Sequence changes at the modelled interface between a 70-residue minibinder and SsrA-binding protein

The binder covers a surface of bacterial SsrA-binding protein built from strand edges, two helical stretches and the loops between them. SsrA-binding protein works with tmRNA to rescue stalled ribosomes. The surface is mixed: greasy side chains lie beside many positive charges and a few negative ones.

Target sequence: MTVKIKNRKAYRDFDIEEKFEAGISLLGPEVKSIRAGRVSLKEAYARVIDGEVWIIRMHITPYDHAGYTELNPVRRRKLLLHRHEIRRIFKKTEQAGYTLIPLELYFDDNNRVKILIGLGKGRTKFDKKQYLIEKQVEREKQRELRDWEKRR

The greasy part includes the target's I24, L26, L27, V31, L80, L81, I86 and F90. The positive charges include K78, R83, R87, R112 and K114, while D50 and E52 are acidic.

Starting binder sequence: GDEDDDDLEDYFLSPAFGKRRLQRLLEEAKEAYKKGIPIYFNLSKSDLAEDYERYKDLFEEIMKYAGDNQ

All structures and outcomes below are computed, not measured, so real binding could turn out differently. Each mutant is compared with the parent sequence, meaning the best-scoring binder so far. The starting binder has no confidently modelled pose, so its contacts are unknown.

1. The first mutation is Y40->Q, in the binder's strand. What Y40 touches in the parent sequence cannot be said, because the pose is uncertain. Predicted binding is essentially unchanged, and the parent sequence stays as it was. The mutant has no reliable pose either, so the contacts cannot explain why exchanging an aromatic side chain for a polar one matters so little here.

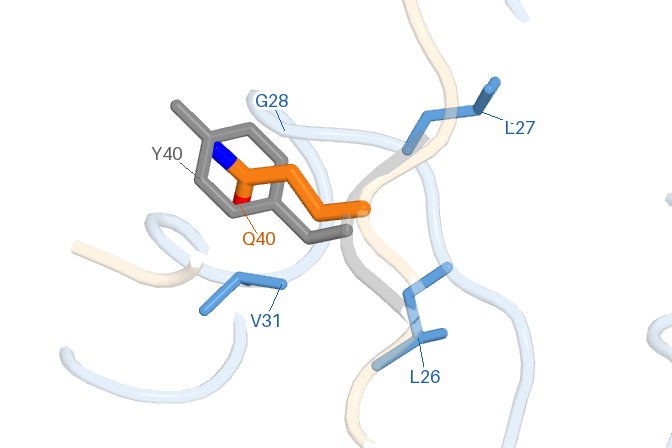
Close-up of Y40->Q, with the old side chain in gray, the new one in orange and the target's L26, L27, G28 and V31 in blue. In every panel, a dashed line is a polar contact in that particular model; only those that persist from model to model count as bonds in the text.

2. Mutation G36->L falls in the loop just before the binder's strand. The parent sequence again offers no dependable contacts for G36. The mutant scores below the parent sequence and is not carried forward. Its own pose is also uncertain, so no contact accounts for the loss. One possibility is that the loop needs the backbone freedom of glycine, which leucine lacks.

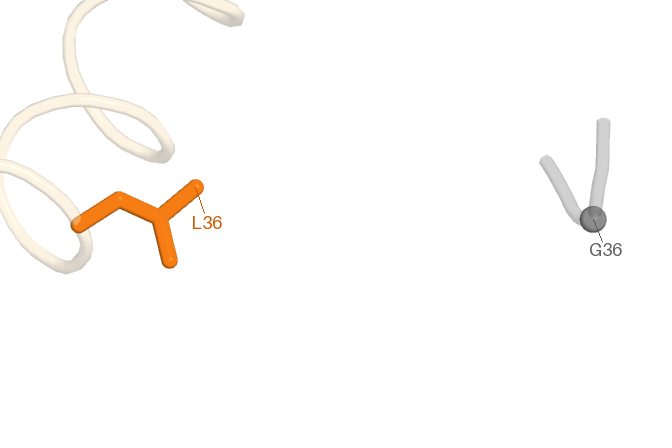
Close-up of G36->L, with the old binder laid onto the new pose and no target residue close enough to be drawn.

3. Mutation R24->S shortens a side chain on the binder's second helix and removes its positive charge. The contacts of R24 are unknown. The modelled interface improves, and S24 is carried forward into a new parent sequence. The model now places S24 in a hydrogen bond with the target's K78. A small, neutral, polar side chain probably suits a lysine neighbour better than another positive charge does, though the missing earlier pose keeps this tentative.

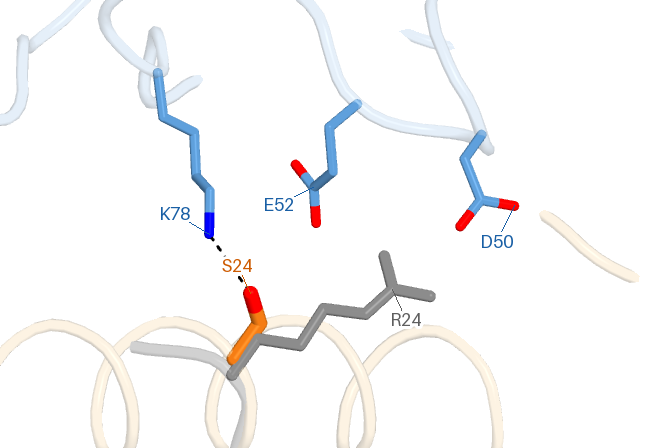
Close-up of R24->S, with the target's D50, E52 and K78 drawn.

4. Mutation L43->P lies in the loop after the binder's strand. In the parent sequence, L43 only grazes the target's R112. The mutant scores level with the parent sequence, which is kept. P43 makes a new greasy contact with the target's L80, but the binder's F41 loses its contact with S25. The gain and the loss may roughly cancel.

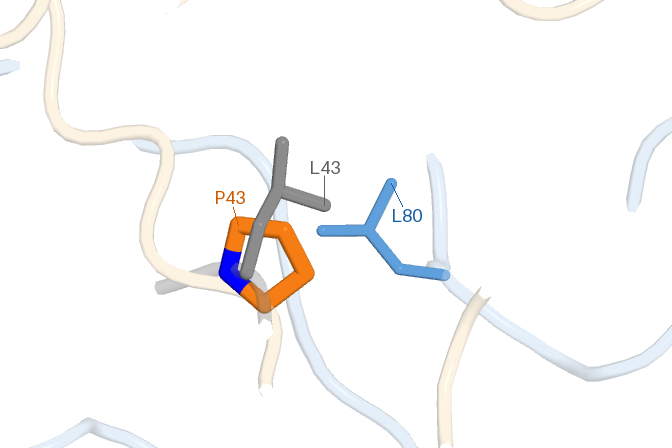
Close-up of L43->P, with the target's L80 drawn.

5. Mutation S14->F puts a large aromatic ring in the loop between the binder's first two helices. The backbone of S14 hydrogen-bonds to the target's R83. Predicted binding is greatly reduced, and the parent sequence stands. The mutant has no trustworthy pose, so its contacts cannot be read. The likely reason is bulk: a ring may not fit where a small serine lets the backbone come close.

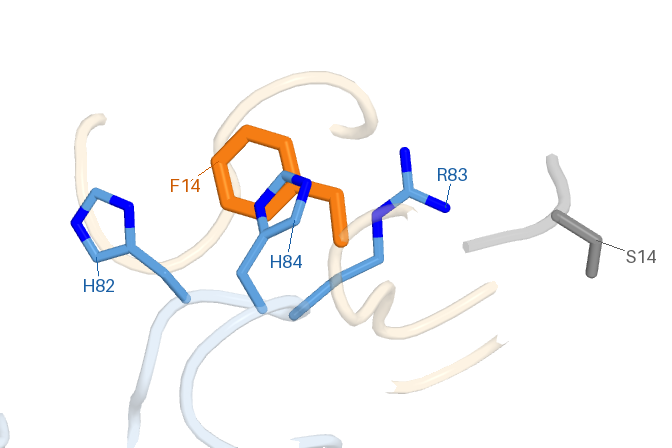
Close-up of S14->F, with the mutant laid onto the earlier design's pose and the target's H82, R83 and H84 drawn.

6. Mutation L8->F exchanges one greasy side chain for another on the binder's first helix. L8 rests against the target's F90. By the score, mutant and parent sequence are about equal, and L8 is retained. F8 rests against F90 as well. Leucine and phenylalanine are both hydrophobic, which probably explains why either serves beside this aromatic residue.

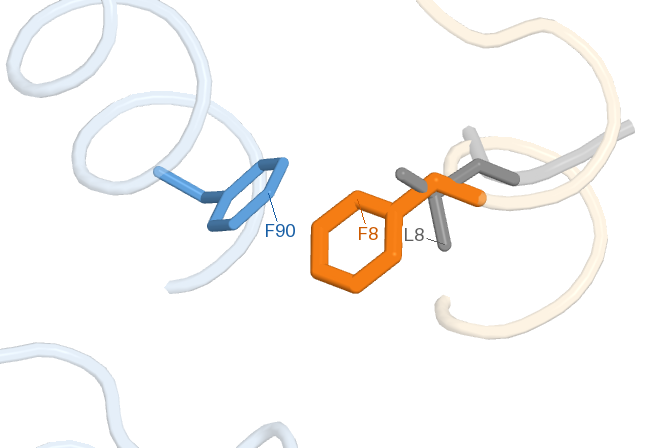
Close-up of L8->F, with the target's F90 drawn.

7. Mutation D47->W replaces a short acidic residue with a large aromatic one in the loop after the strand. D47 makes only slight contact with the target's L81 and H82. The mutant is superior by the score, and W47 joins the parent sequence. W47 lies against L80, L81 and H82, and its side chain hydrogen-bonds to the backbone of L81. The binder's Y40 loses its contact with V31. The larger side chain probably helps by reaching target surface that aspartate leaves largely untouched.

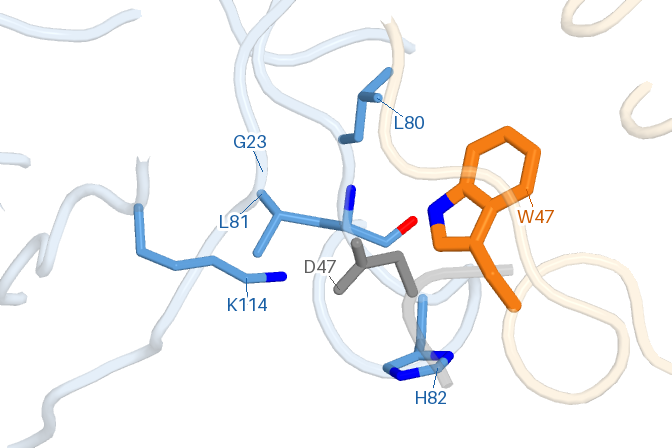
Close-up of D47->W, with the target's G23, L80, L81, H82 and K114 drawn.

8. Mutation D51->N removes a negative charge but hardly alters the size of the side chain. D51, in a binder loop, forms a salt bridge with the target's R83. The modelled interface deteriorates sharply, so D51 remains. N51 has no lasting contact with the target, and the backbone hydrogen bond from the binder's F12 to R83 disappears too. Asparagine is neutral and cannot replace the salt bridge, which is the probable cause.

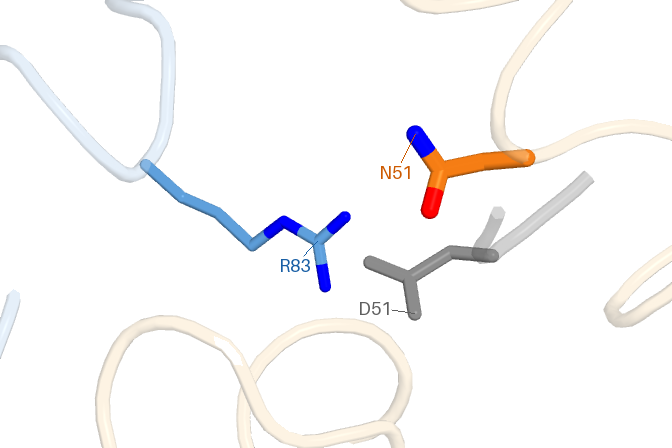
Close-up of D51->N, with the target's R83 drawn.

9. Mutation F12->I trades an aromatic side chain for a smaller greasy one on the first helix. F12 packs against the target's G51, I86, R87 and F90, and its backbone hydrogen-bonds to R83. Predicted binding is much the same, and F12 is kept. I12 preserves the backbone bond and touches G51, R83 and R87, but it no longer reaches I86 or F90. The binder's E9 gains a contact with K91. Isoleucine is still hydrophobic, and that may be enough here.

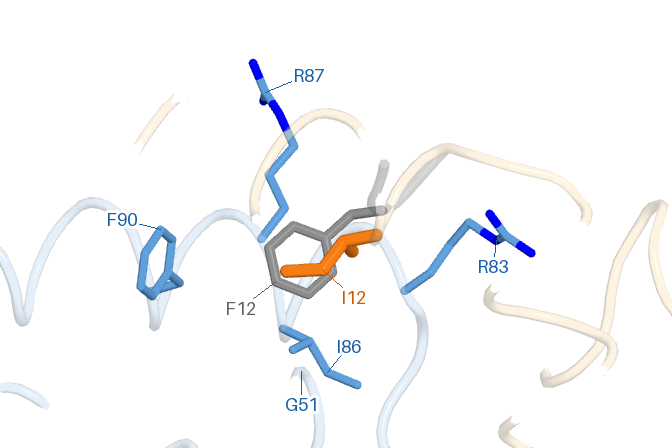
Close-up of F12->I, with the target's G51, R83, I86, R87 and F90 drawn.

10. Mutation N69->F places an aromatic residue near the binder's tail. N69 has only fleeting contact with the target's N110 and R112. There is no real change in the score, and the parent sequence carries on. F69 finds no stable partner on the target, although the binder's N42 picks up a contact with K114. The position probably lies too far from the main interface for its side chain to count for much.

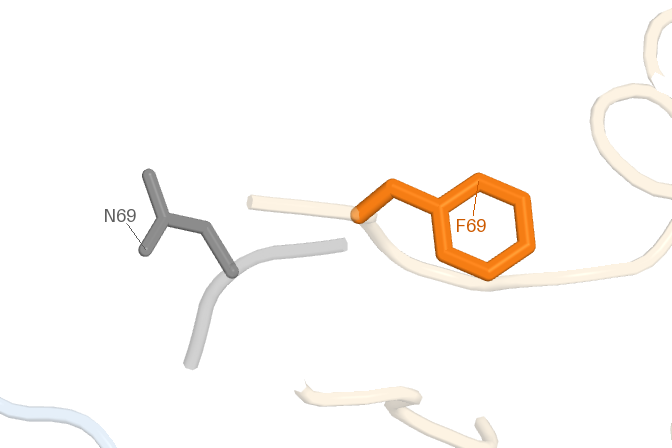
Close-up of N69->F, with the old binder laid onto the new pose and no target residue close enough to be drawn.

11. Mutation F17->Q turns a greasy position on the second helix polar. F17 packs against the target's G51 and R83. The mutant scores about level with the parent sequence, and F17 stays. The side chain of Q17 hydrogen-bonds to the backbone of G51. Nearby, the binder's Y11, L13 and R21 gain contacts with G51, R83 and E52 respectively, while E9 loses a salt bridge with K91 and P38 its contact with Y68. The new polar bond and neighbouring contacts may make up for the lost ring.

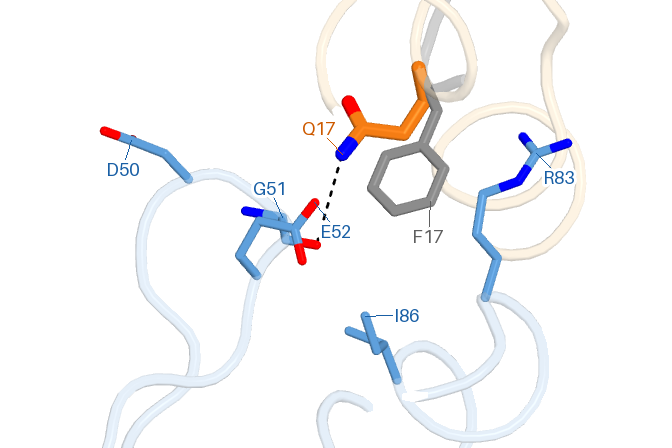
Close-up of F17->Q, with the target's D50, G51, E52, R83 and I86 drawn.

12. Mutation R21->E reverses a charge on the second helix. The side chain of the binder's R21 hydrogen-bonds to the backbone of the target's L81, despite sitting near the like-charged R83. The mutant is far inferior by the score, and R21 is retained. No confident pose is available for it. Losing the bond to L81 is a plausible reason, and if so, any attraction between the new negative charge and R83 does not make up for it.

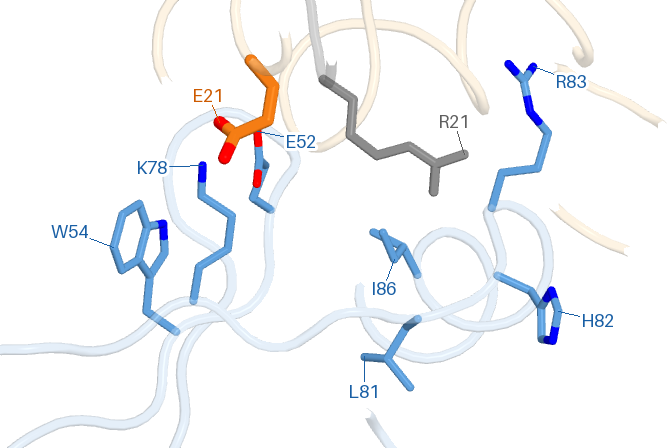
Close-up of R21->E, with the mutant laid onto the earlier design's pose and the target's E52, W54, K78, L81, H82, R83 and I86 drawn.

13. Mutation E28->N neutralizes an acidic residue on the second helix. E28 hydrogen-bonds to the target's S25 and forms a salt bridge with K78. Predicted binding drops heavily, so E28 is kept. The mutant's contacts cannot be read with confidence. Even so, asparagine has no charge with which to pair with K78, and this probably contributes to the loss.

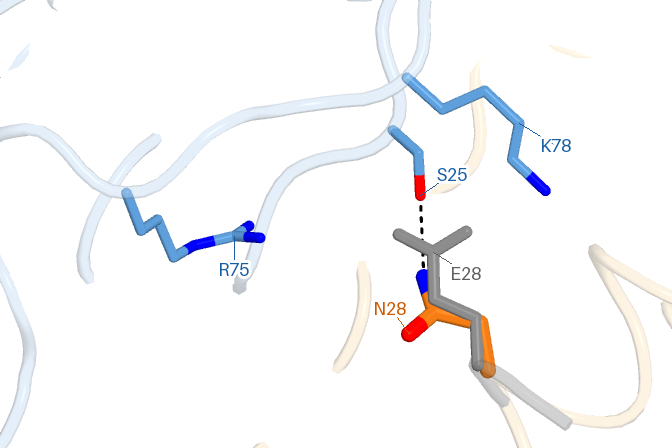
Close-up of E28->N, with the target's S25, R75 and K78 drawn.

14. Mutation W47->R returns to the loop position altered earlier. W47 packs on the target's L80, L81 and H82 and hydrogen-bonds to the backbone of L81. The score barely separates the two, and W47 remains. R47 still covers L80, L81 and H82. It also forms a salt bridge with the target's E21 and hydrogen bonds to the backbones of E21 and L80, but it lies near the like-charged K114. The binder's E9 loses its salt bridge with K91. Arginine is also long enough to reach this surface, which may be why it matches tryptophan.

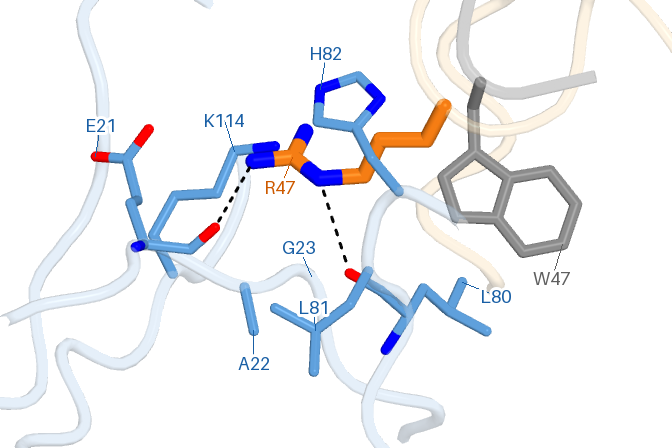
Close-up of W47->R, with the target's E21, A22, G23, L80, L81, H82 and K114 drawn.

15. Mutation N42->F makes a polar position in the binder's strand aromatic. N42 packs only on the target's R112. The mutant scores above the parent sequence, and F42 is carried forward. F42 packs on L26, V31, R112 and V113, and its backbone bonds to I24 and K114. The binder's L43 gains a contact with L80, and S46 a hydrogen bond to H82, while E9 loses its salt bridge with K91 and W47 its contact with L80. A large hydrophobic side chain probably suits this greasy patch better than asparagine.

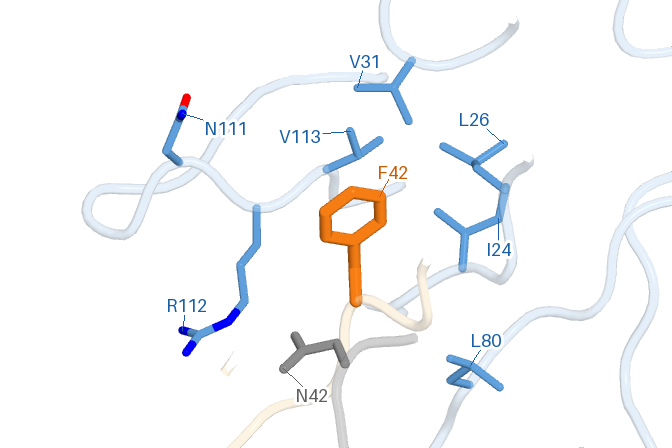
Close-up of N42->F, with the target's I24, L26, V31, L80, N111, R112 and V113 drawn.

16. Mutation S44->P alters the loop beside that strand. S44 just brushes the target's H82 and K114. The modelled interface improves again, and P44 enters the parent sequence. P44 packs on L80 and H82. Around it, backbone hydrogen bonds form from the binder's L43 to K114 and from K45 to H82, and R20 touches D50. In exchange, F42 loses its backbone bond to K114, S46 its bond to H82 and W47 its contact with H82. The greasy proline ring probably fits against L80 better than polar serine.

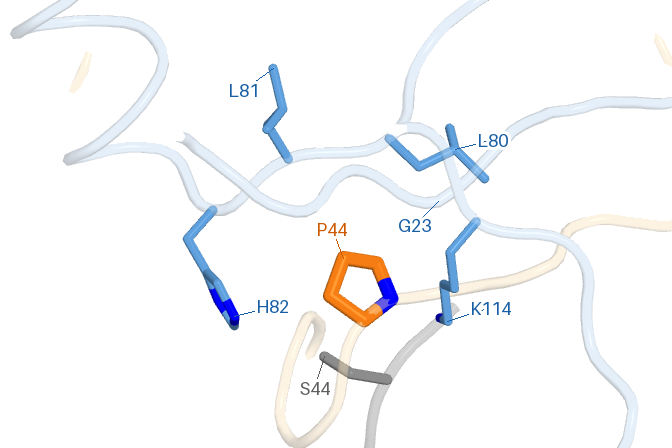
Close-up of S44->P, with the target's G23, L80, L81, H82 and K114 drawn.

The best-scoring sequence overall carries R24->S/D47->W/N42->F/S44->P. It scores far above the starting binder, and its modelled interface is confident.

Final binder sequence: GDEDDDDLEDYFLSPAFGKRRLQSLLEEAKEAYKKGIPIYFFLPKSWLAEDYERYKDLFEEIMKYAGDNQ

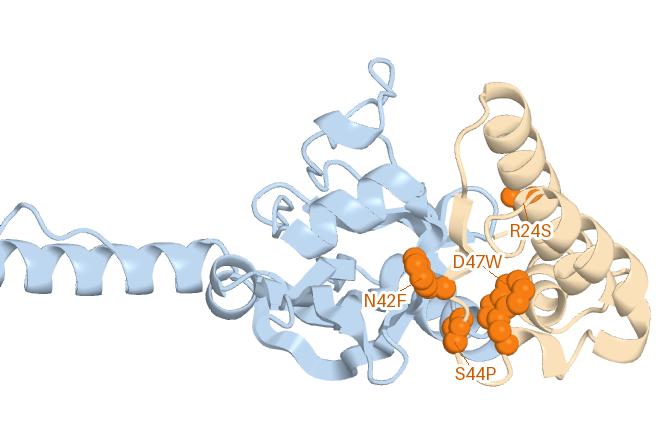
The whole final complex, with the target in pale blue, the binder in pale orange and the side chains that differ from the start as orange spheres.

What this target wants from a binder, as far as the predictions go, is charge in a few exact places and greasy cover between them. The target's R83 calls for an acidic partner at binder position 51, where losing the charge is very costly. Position 28 likewise favors glutamate, facing S25 and K78. Position 21 favors arginine, bonded to the backbone of L81; a glutamate there is predicted to be much worse, although it would sit near R83.

In the binder's strand, position 42 favors a large hydrophobic side chain against L26, V31 and V113. In the loop that follows, proline does well at 44, beside L80 and H82, but brings no benefit at 43. Position 47 favors a side chain long enough to cover the L81 region: tryptophan and arginine score alike, and tryptophan beats aspartate. On the second helix, a small polar serine at 24 is preferred to arginine near K78.

Other positions are more forgiving. Leucine or phenylalanine serves at 8, phenylalanine or isoleucine at 12, and phenylalanine or glutamine at 17. Changes at 40 and 69 hardly matter to the score, and the salt bridge between the binder's E9 and K91 can vanish without a predicted penalty.

The predictions advise against bulk at position 14, where the backbone meets R83, and against leucine in place of G36, though the contacts do not explain that second result. They also advise against neutralizing the acids at 28 and 51.